# Designing a minibinder against a bacterial DUF309 domain-containing protein

The binder covers a mostly helical surface of this bacterial DUF309 domain-containing protein, where aromatic and aliphatic side chains lie among charged ones, along with a loop near the N-terminus.

Target sequence: MSAPVPTTDPGFPAQWLELAEGICERFYEEFPDHDERYGERGRAYCAHDNAYLVAWLVDALGLAGHASFARNVSWLRGLLEARNFPMEAFRRNLTLVGDAVTRVRPDDAETIARLVAAAGES

Starting binder, 88 residues: MLSEEEKREIRELMFKAAVEEIKKRYPELSEEIAEEGAEVVLEEFGKDYSAELFEKLAENVFETGNESKIKMLMERLISEGVVEDFLN

In silico complex, binder last:
């Protein structure tokens, strides 16, 4: 039996969980080889990580402050690099996160684009 | 940059988060066994990840008060099978 898959913190708003699911649907459309490479566990990791990324981006638009997103992303990048996850895919995933949050926060679109760009270049 | 007390506080938060996650995934385990599993999880973190990653985590938690990265980390580490290896 392989290791259990990650679970998403049940305290996240349902809307953030729905955004994360949509992000992963688009991610796997763009990187279909990840389905074969990582299997069902890969999709669970995708949903897990993206729920946190959505939450972190929304928080950065509010009380946590703009710089917080890049700091959280930098830390997550370190975890993924330690496990040899491809950084090109990670950077594209960040763009998908920005797109998803922009759809529910359209007035913040320009700020979101800047925060995602800064996080991806760090 | 972090004091030894600050580092200890973060390790305690990591330990608590690991115990909570282990109990969530393996509800049949006694508290004592869950705590032993959490110690193994933290030990594997120290072997697998640099002191720099720990420092980044600790500084961010103290700066923001946001423990979400600790929760995320424990969820990922425990999903890698460390506790199952410990139990077997």
């Amino acid at each position: 039996m392989s290791a259990p898959v990650p679970t998403t913190d049940p305290g996240f708003p349902a809307q953030w969980l729905e955004l994360a699911e949509g992000i992963c649907e688009r991610f796997y459309e763009e990187f279909p080889d990840h389905d074969e490479r990582y299997g069902e566990r890969g999709r669970a990791y995708c949903a897990h990580d993206n729920a946190y990324l959505v939450a972190w981006l929304v928080d950065a638009l509010g009380l946590a402050g703009h710089a917080s997103f890049a700091r959280n992303v930098s830390w997550l990048r370190g975890l993924l690099e330690a496990r040899n996850f491809p950084m090109e895919a990670f950077r594209r995933n960040l763009t998908l996160v920005g797109d998803a949050v922009t759809r529910v926060r359209p007035d913040d679109a320009e700020t979101i684009a800047r925060l995602v760009a800064a996080a991806g270049e760090s | 940059m972090l004091s030894e007390e600050e580092k200890r506080e973060i390790r305690e938060l990591m330990f608590k988060a690991a115990v909570e996650e282990i109990k969530k995934r393996y509800p049949e385990l006694s508290e004592e066994i869950a705590e032993e599993g959490a110690e193994v999880v933290l030990e594997e973190f120290g072997k697998d990840y640099s002191a720099e990653l720990f420092e980044k985590l600790a500084e961010n938690v103290f700066e923001t008060g946001n423990e979400s990265k600790i929760k995320m980390l424990m969820e990922r580490l425990i999903s890698e099978g460390v506790v199952e290896d410990f139990l077997n």

The target's helices present W56, W75, L76 and L79, along with Y45, H48, D49, Y52 and R83; its loop runs from S2 to D9. Every structure and outcome here is computed, with no assay behind it. Each round makes one or more swaps in the incumbent, the best binder so far, and is compared with it.

Round 1. E75R ranks worse. The binder's E75, in helix 4, hydrogen-bonds to the target's H48 and Y52. Arginine is longer, oppositely charged and unable to accept those bonds, which probably explains the loss, although the variant cannot be placed reliably on the target.

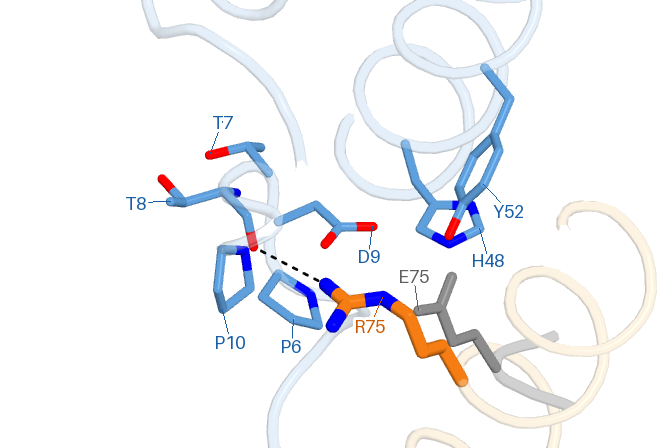
E75R beside target residues D9, H48 and Y52, with the old side chain gray, the new one orange and the target blue. Only one of the repeated predictions is pictured each time, with dashes for its possible hydrogen bonds; the discussion ignores those that don't recur across predictions.

Round 2. Y49L+E75F+S79D is a poorer predicted binder. The binder's loop residue Y49 lies against target L79, A82 and R83, hydrogen-bonding to the last, while its S79 sits against target V5, P6 and Y45. The swaps remove hydrogen-bonding groups at 49 and 75 and bring a charge to largely nonpolar neighbours. With the pose uncertain, any could be responsible.

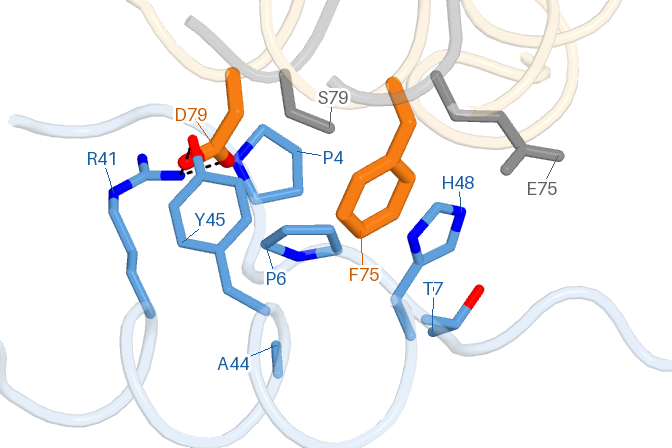
S79D and E75F near target P6, R41, Y45 and H48.

Round 3. K56I+E75R+R76S ranks lower. In the incumbent, binder K56 in helix 3 hydrogen-bonds to target S74, and binder R76 rests on target Y45 and forms a salt bridge with D49. Isoleucine cannot hydrogen-bond through its side chain, and serine is short and uncharged. No dependable pose emerges, and since E75R loses alone, the other swaps cannot be judged.

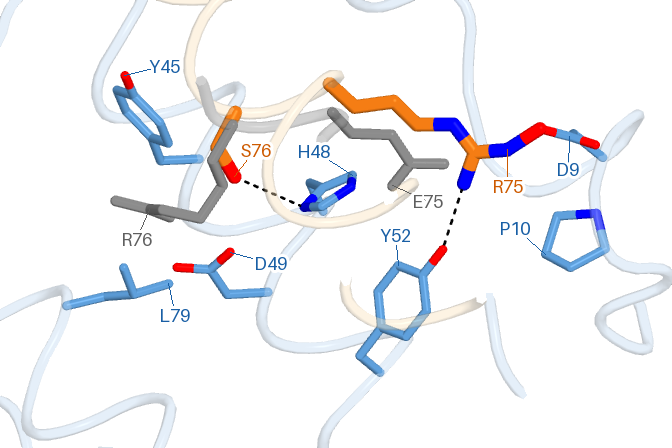
E75R and R76S near target Y45, H48, D49 and Y52.

Round 4. L53F is predicted to be damaging. The binder's L53, in helix 3, fits against target W75 and G78 and makes a backbone hydrogen bond to W75. Phenylalanine is also hydrophobic, so its size or shape is the likely problem, though the variant's placement is too uncertain to show a clash.

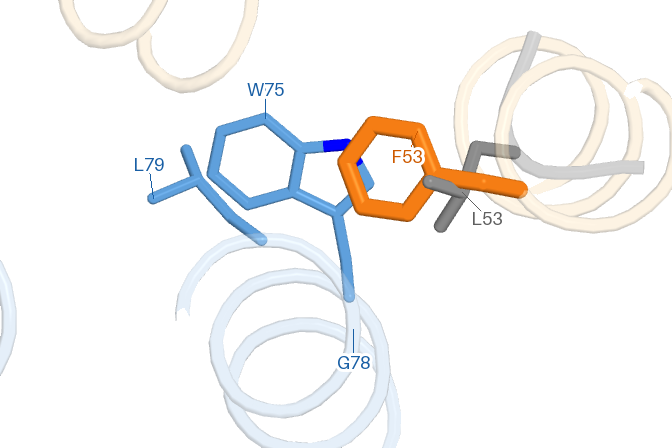
L53F beside target W75, G78 and L79.

Round 5. E80H ranks worse. The binder's E80, in helix 4, forms a salt bridge with target R83. Histidine gives up the negative charge, a plausible cost beside an arginine, but its own contacts cannot be modelled with confidence.

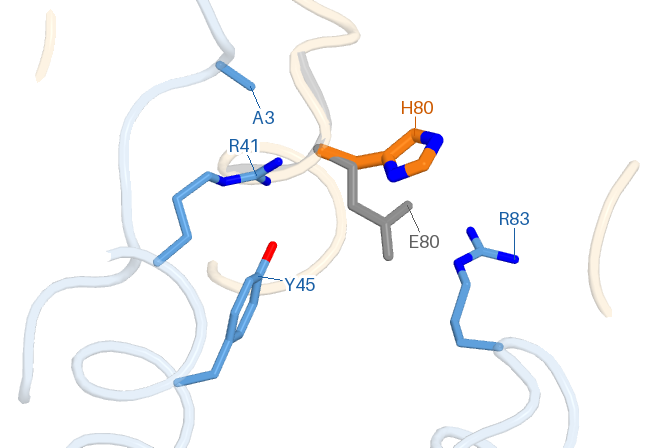
E80H, laid onto the earlier design's pose, near target R41, Y45 and R83.

Round 6. R25K+K56T+E63Q ranks below the incumbent. Binder R25, in helix 1, touches target P4 and hydrogen-bonds to the V5 backbone; binder K56 reaches target S74, and E63 only grazes target R71. These swaps trim side chains or alter charge, but without a trustworthy pose the cause stays open.

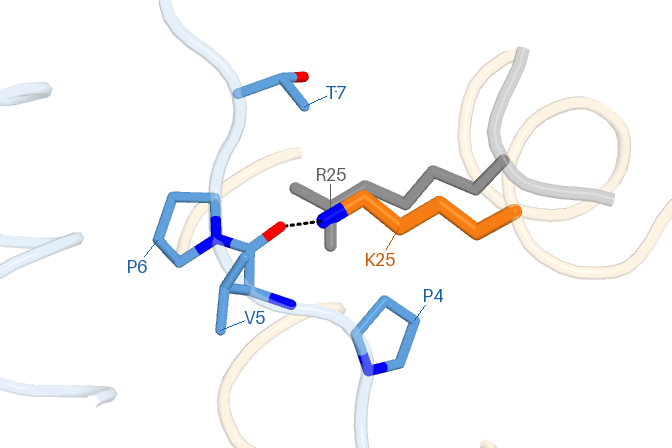
R25K near target P4, V5, P6 and T7.

Round 7. S79A is a better predicted binder and becomes the incumbent. Like the serine, the binder's alanine touches target V5 and P6 and makes a backbone hydrogen bond to R41, but it loses contact with Y45. Elsewhere, binder E21 gains a hydrogen bond to target T7, and binder E75 one to the D9 backbone. A small nonpolar residue may let the target's loop settle more closely, and alanine also favors a helix.

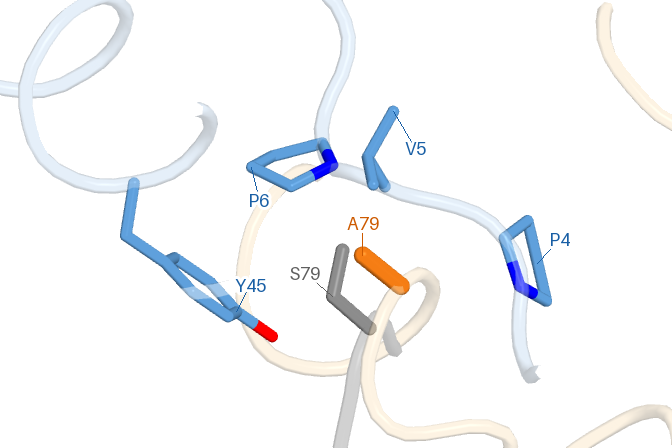
S79A beside target P4, V5, P6 and Y45.

Round 8. Y49I+K56W+M72F ranks worse. The binder's M72, in helix 4, nestles among target H48, D49, Y52, W56 and L76, where a rigid ring may fit less easily than flexible methionine. However, binder Y49 also loses the hydroxyl that can bond to target R83, and tryptophan adds bulk where binder K56 now only brushes target S74 and W75. The pose is unresolved, as is each swap's share.

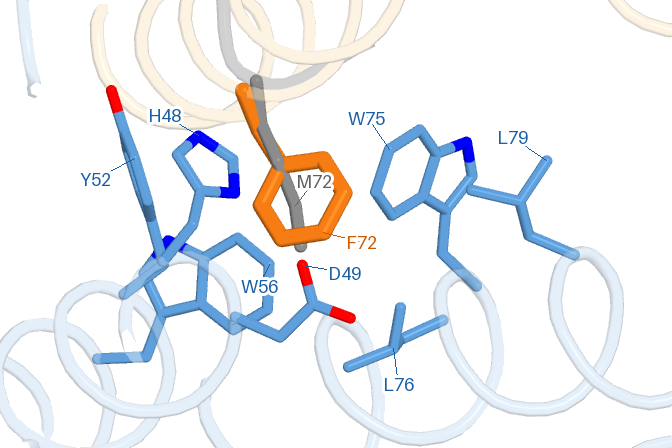
M72F among target H48, D49, Y52, W56 and L76.

Round 9. E21A+D48V+E75Y is predicted to be damaging. Three binder carboxylates disappear: E21 bonds to target T7, D48 in helix 2 pairs with target R83, and E75 links target H48, Y52 and the D9 backbone. Losing these polar links is a reasonable explanation, but no reliable complex is available to check it.

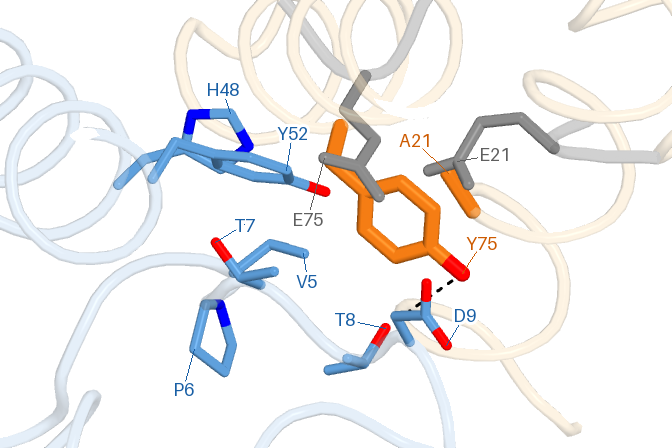
E75Y and E21A near target T7, D9, H48 and Y52.

Round 10. L53F+K69E+K71L ranks far lower, and its placement is uncertain. In helix 4, binder K69 lies against target W56, N72 and W75 and hydrogen-bonds to N72, while binder K71 forms a salt bridge with target D9. Putting an acid against the tryptophans and removing that bridge may add to the cost of L53F, which already loses alone.

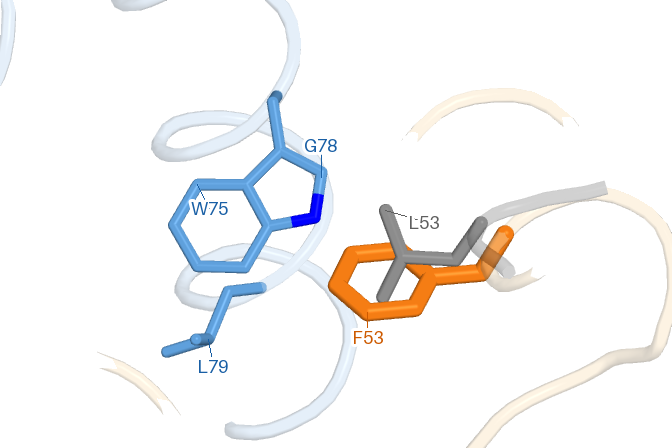
L53F next to target W75, G78 and L79.

Round 11. K69M is a far better predicted binder and takes over as incumbent. The binder's methionine keeps the contacts with target W56, N72 and W75 while giving up the hydrogen bond to N72. It probably covers the tryptophans without the cost of partly burying a charge, a benefit that would outweigh the lost bond.

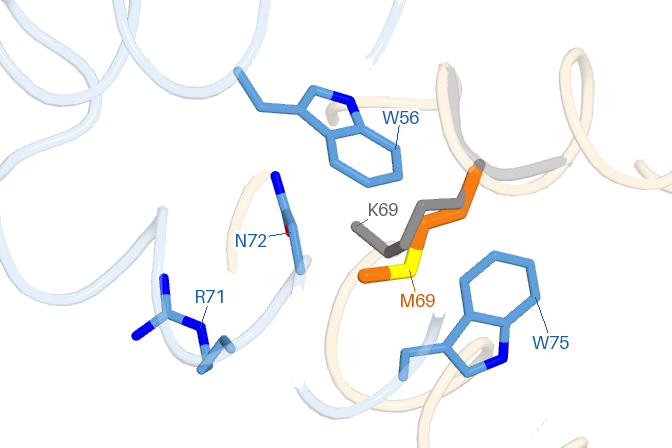
K69M beside target W56, R71, N72 and W75.

Round 12. R25Y+A79Y ranks worse. Binder Y25 touches target P4 but loses arginine's bond to the V5 backbone. Binder Y79 keeps alanine's contacts and adds target P4, Y45, H48 and a hydrogen bond to the T7 backbone. Meanwhile, binder L73 loses target L79, and binder R76 loses target H48. The large ring may displace helix 4, though either swap could be at fault. More contacts at one position need not improve a design.

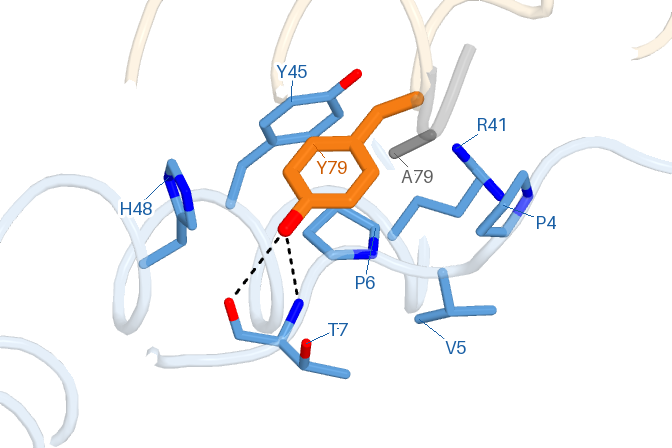
A79Y among target P4, V5, P6, T7, Y45 and H48.

Round 13. I10V+I78V ranks higher and is carried forward. Neither binder position, in helices 1 and 4 respectively, touches the target consistently before or after. Contacts do not explain the gain; the smaller side chains might adjust the binder's internal packing.

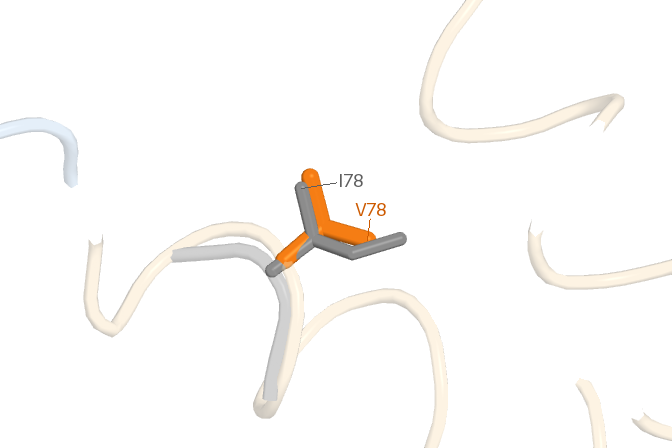
I78V, with no target residue close enough to be drawn.

Round 14. G37A ranks about the same, so the incumbent stays. This position in the binder's helix 2 has no lasting target contact as either residue. Alanine usually stabilizes a helix relative to glycine, but no benefit shows here.

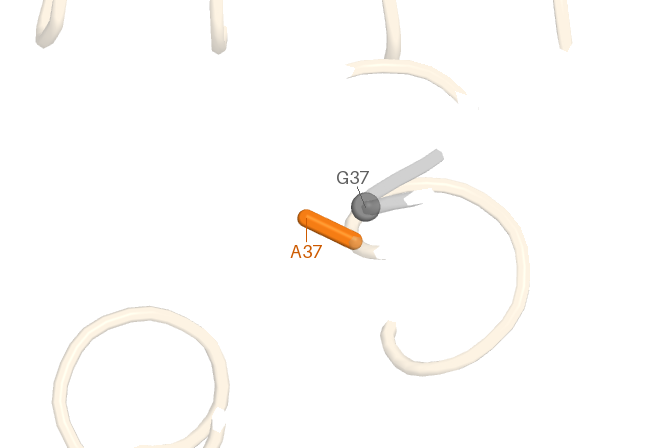
G37A, with no target residue near enough to appear.

Round 15. Y26F+M69L is a poorer predicted binder. Binder L69 touches the same target residues as methionine, W56, N72 and W75, and loop position 26 has no stable target contact either way. Binder E21 even gains a hydrogen bond to target T7. The contacts leave the drop unexplained: branched leucine may fit less well, or the tyrosine hydroxyl may matter within the binder.

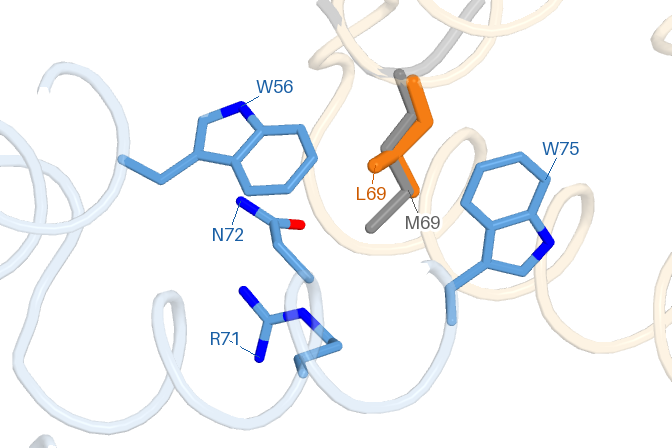
M69L beside target W56, R71, N72 and W75.

Round 16. D48E is predicted to be tolerated, ranking about level, and is not kept. Binder D48 makes only marginal contact with target R83 in this incumbent, whereas the longer glutamate forms a salt bridge. That brings no clear gain, perhaps because exposed ion pairs compete with water.

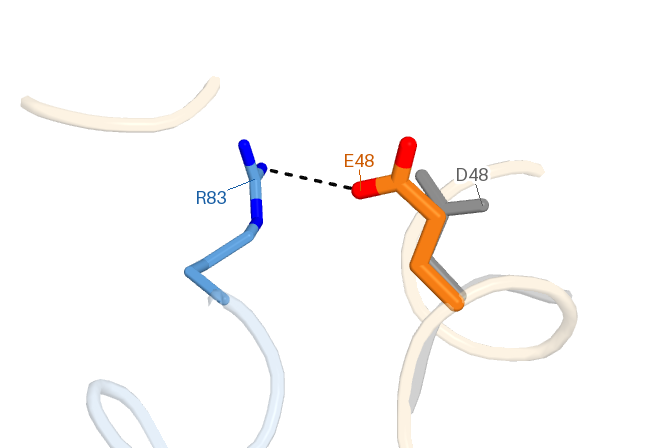
D48E beside target R83.

Round 17. R25N+S50P+L57M ranks better and becomes the incumbent. Binder N25 stays against target P4 but lacks arginine's bond to the V5 backbone. In a binder loop, P50 skims target A82, where serine had no regular contact, and in helix 3, M57 touches target W75 as leucine did. Binder Y26 gains contact with target P4, while binder R76 loses target L79. Proline may stiffen the loop and methionine may adapt better to the tryptophan, but no swap can be credited alone.

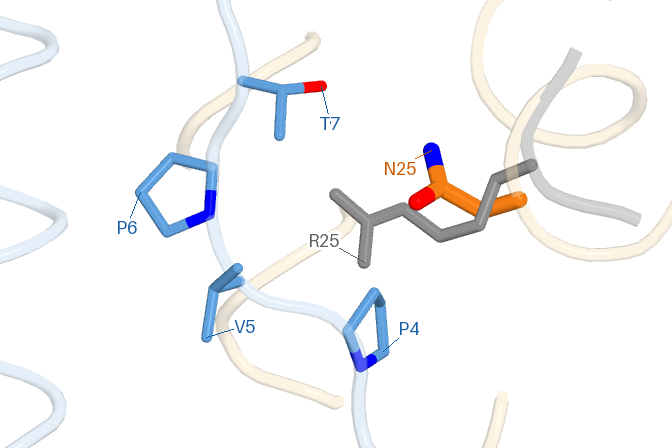
R25N near target P4, V5, P6 and T7.

Round 18. G37A+D48E leaves the ranking essentially unchanged and is not adopted. Binder position 37 stays clear of the target, and either acid at 48 now forms a salt bridge with target R83. The swaps appear neutral together, as they do separately.

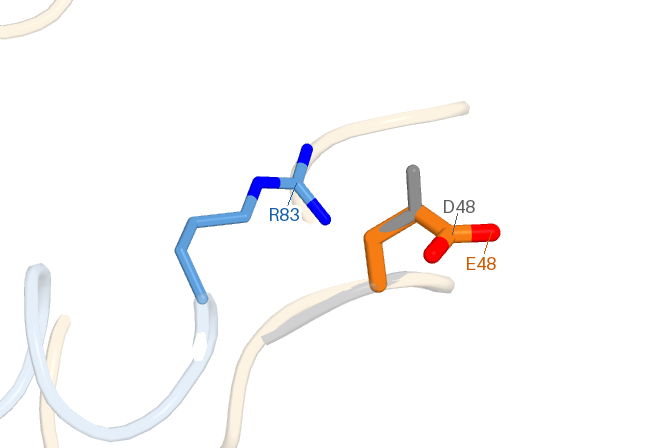
D48E next to target R83.

The best design overall comes from round 17 and carries I10V+R25N+S50P+L57M+K69M+I78V+S79A. It ranks far higher than the start, and its interface is predicted with confidence.

Final binder: MLSEEEKREVRELMFKAAVEEIKKNYPELSEEIAEEGAEVVLEEFGKDYPAELFEKMAENVFETGNESMIKMLMERLVAEGVVEDFLN

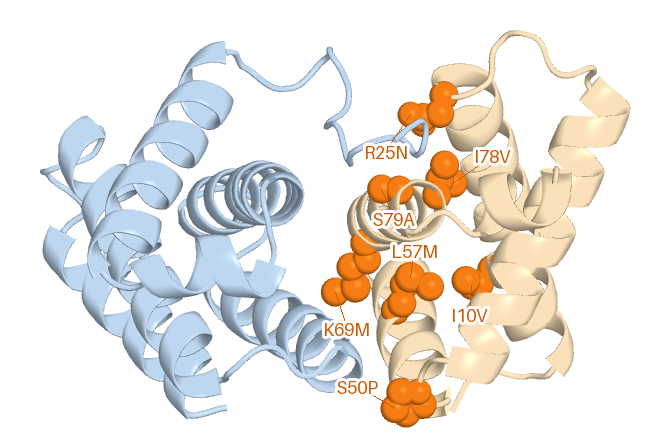
The final complex, with the target pale blue, the binder pale orange and side chains that differ from the start as orange spheres.

The predictions favor a binder whose helix 4 carries most of the interface, with nonpolar side chains over the target's tryptophans and leucines. Methionine at binder position 69, against target W75, gives the largest gain from a single swap. Binder M72, L73 and M57 complete this patch, though their individual contributions are untested. Position 53 favors leucine over phenylalanine, and position 79 favors alanine over serine beside target V5 and P6.

Around that patch, the predictions favor keeping the binder's polar partners: E75 for target H48, Y52 and the D9 backbone, and E80 for target R83, with either acid acceptable at 48. Binder K71 and R76, paired with target D9 and D49, and Y49, against target R83, also look worth keeping, although they change only in combined swaps. The modelled results argue against arginine at 75, histidine at 80, phenylalanine at 53 and a charge at 69 and, less certainly, against large rings at 72 or 79.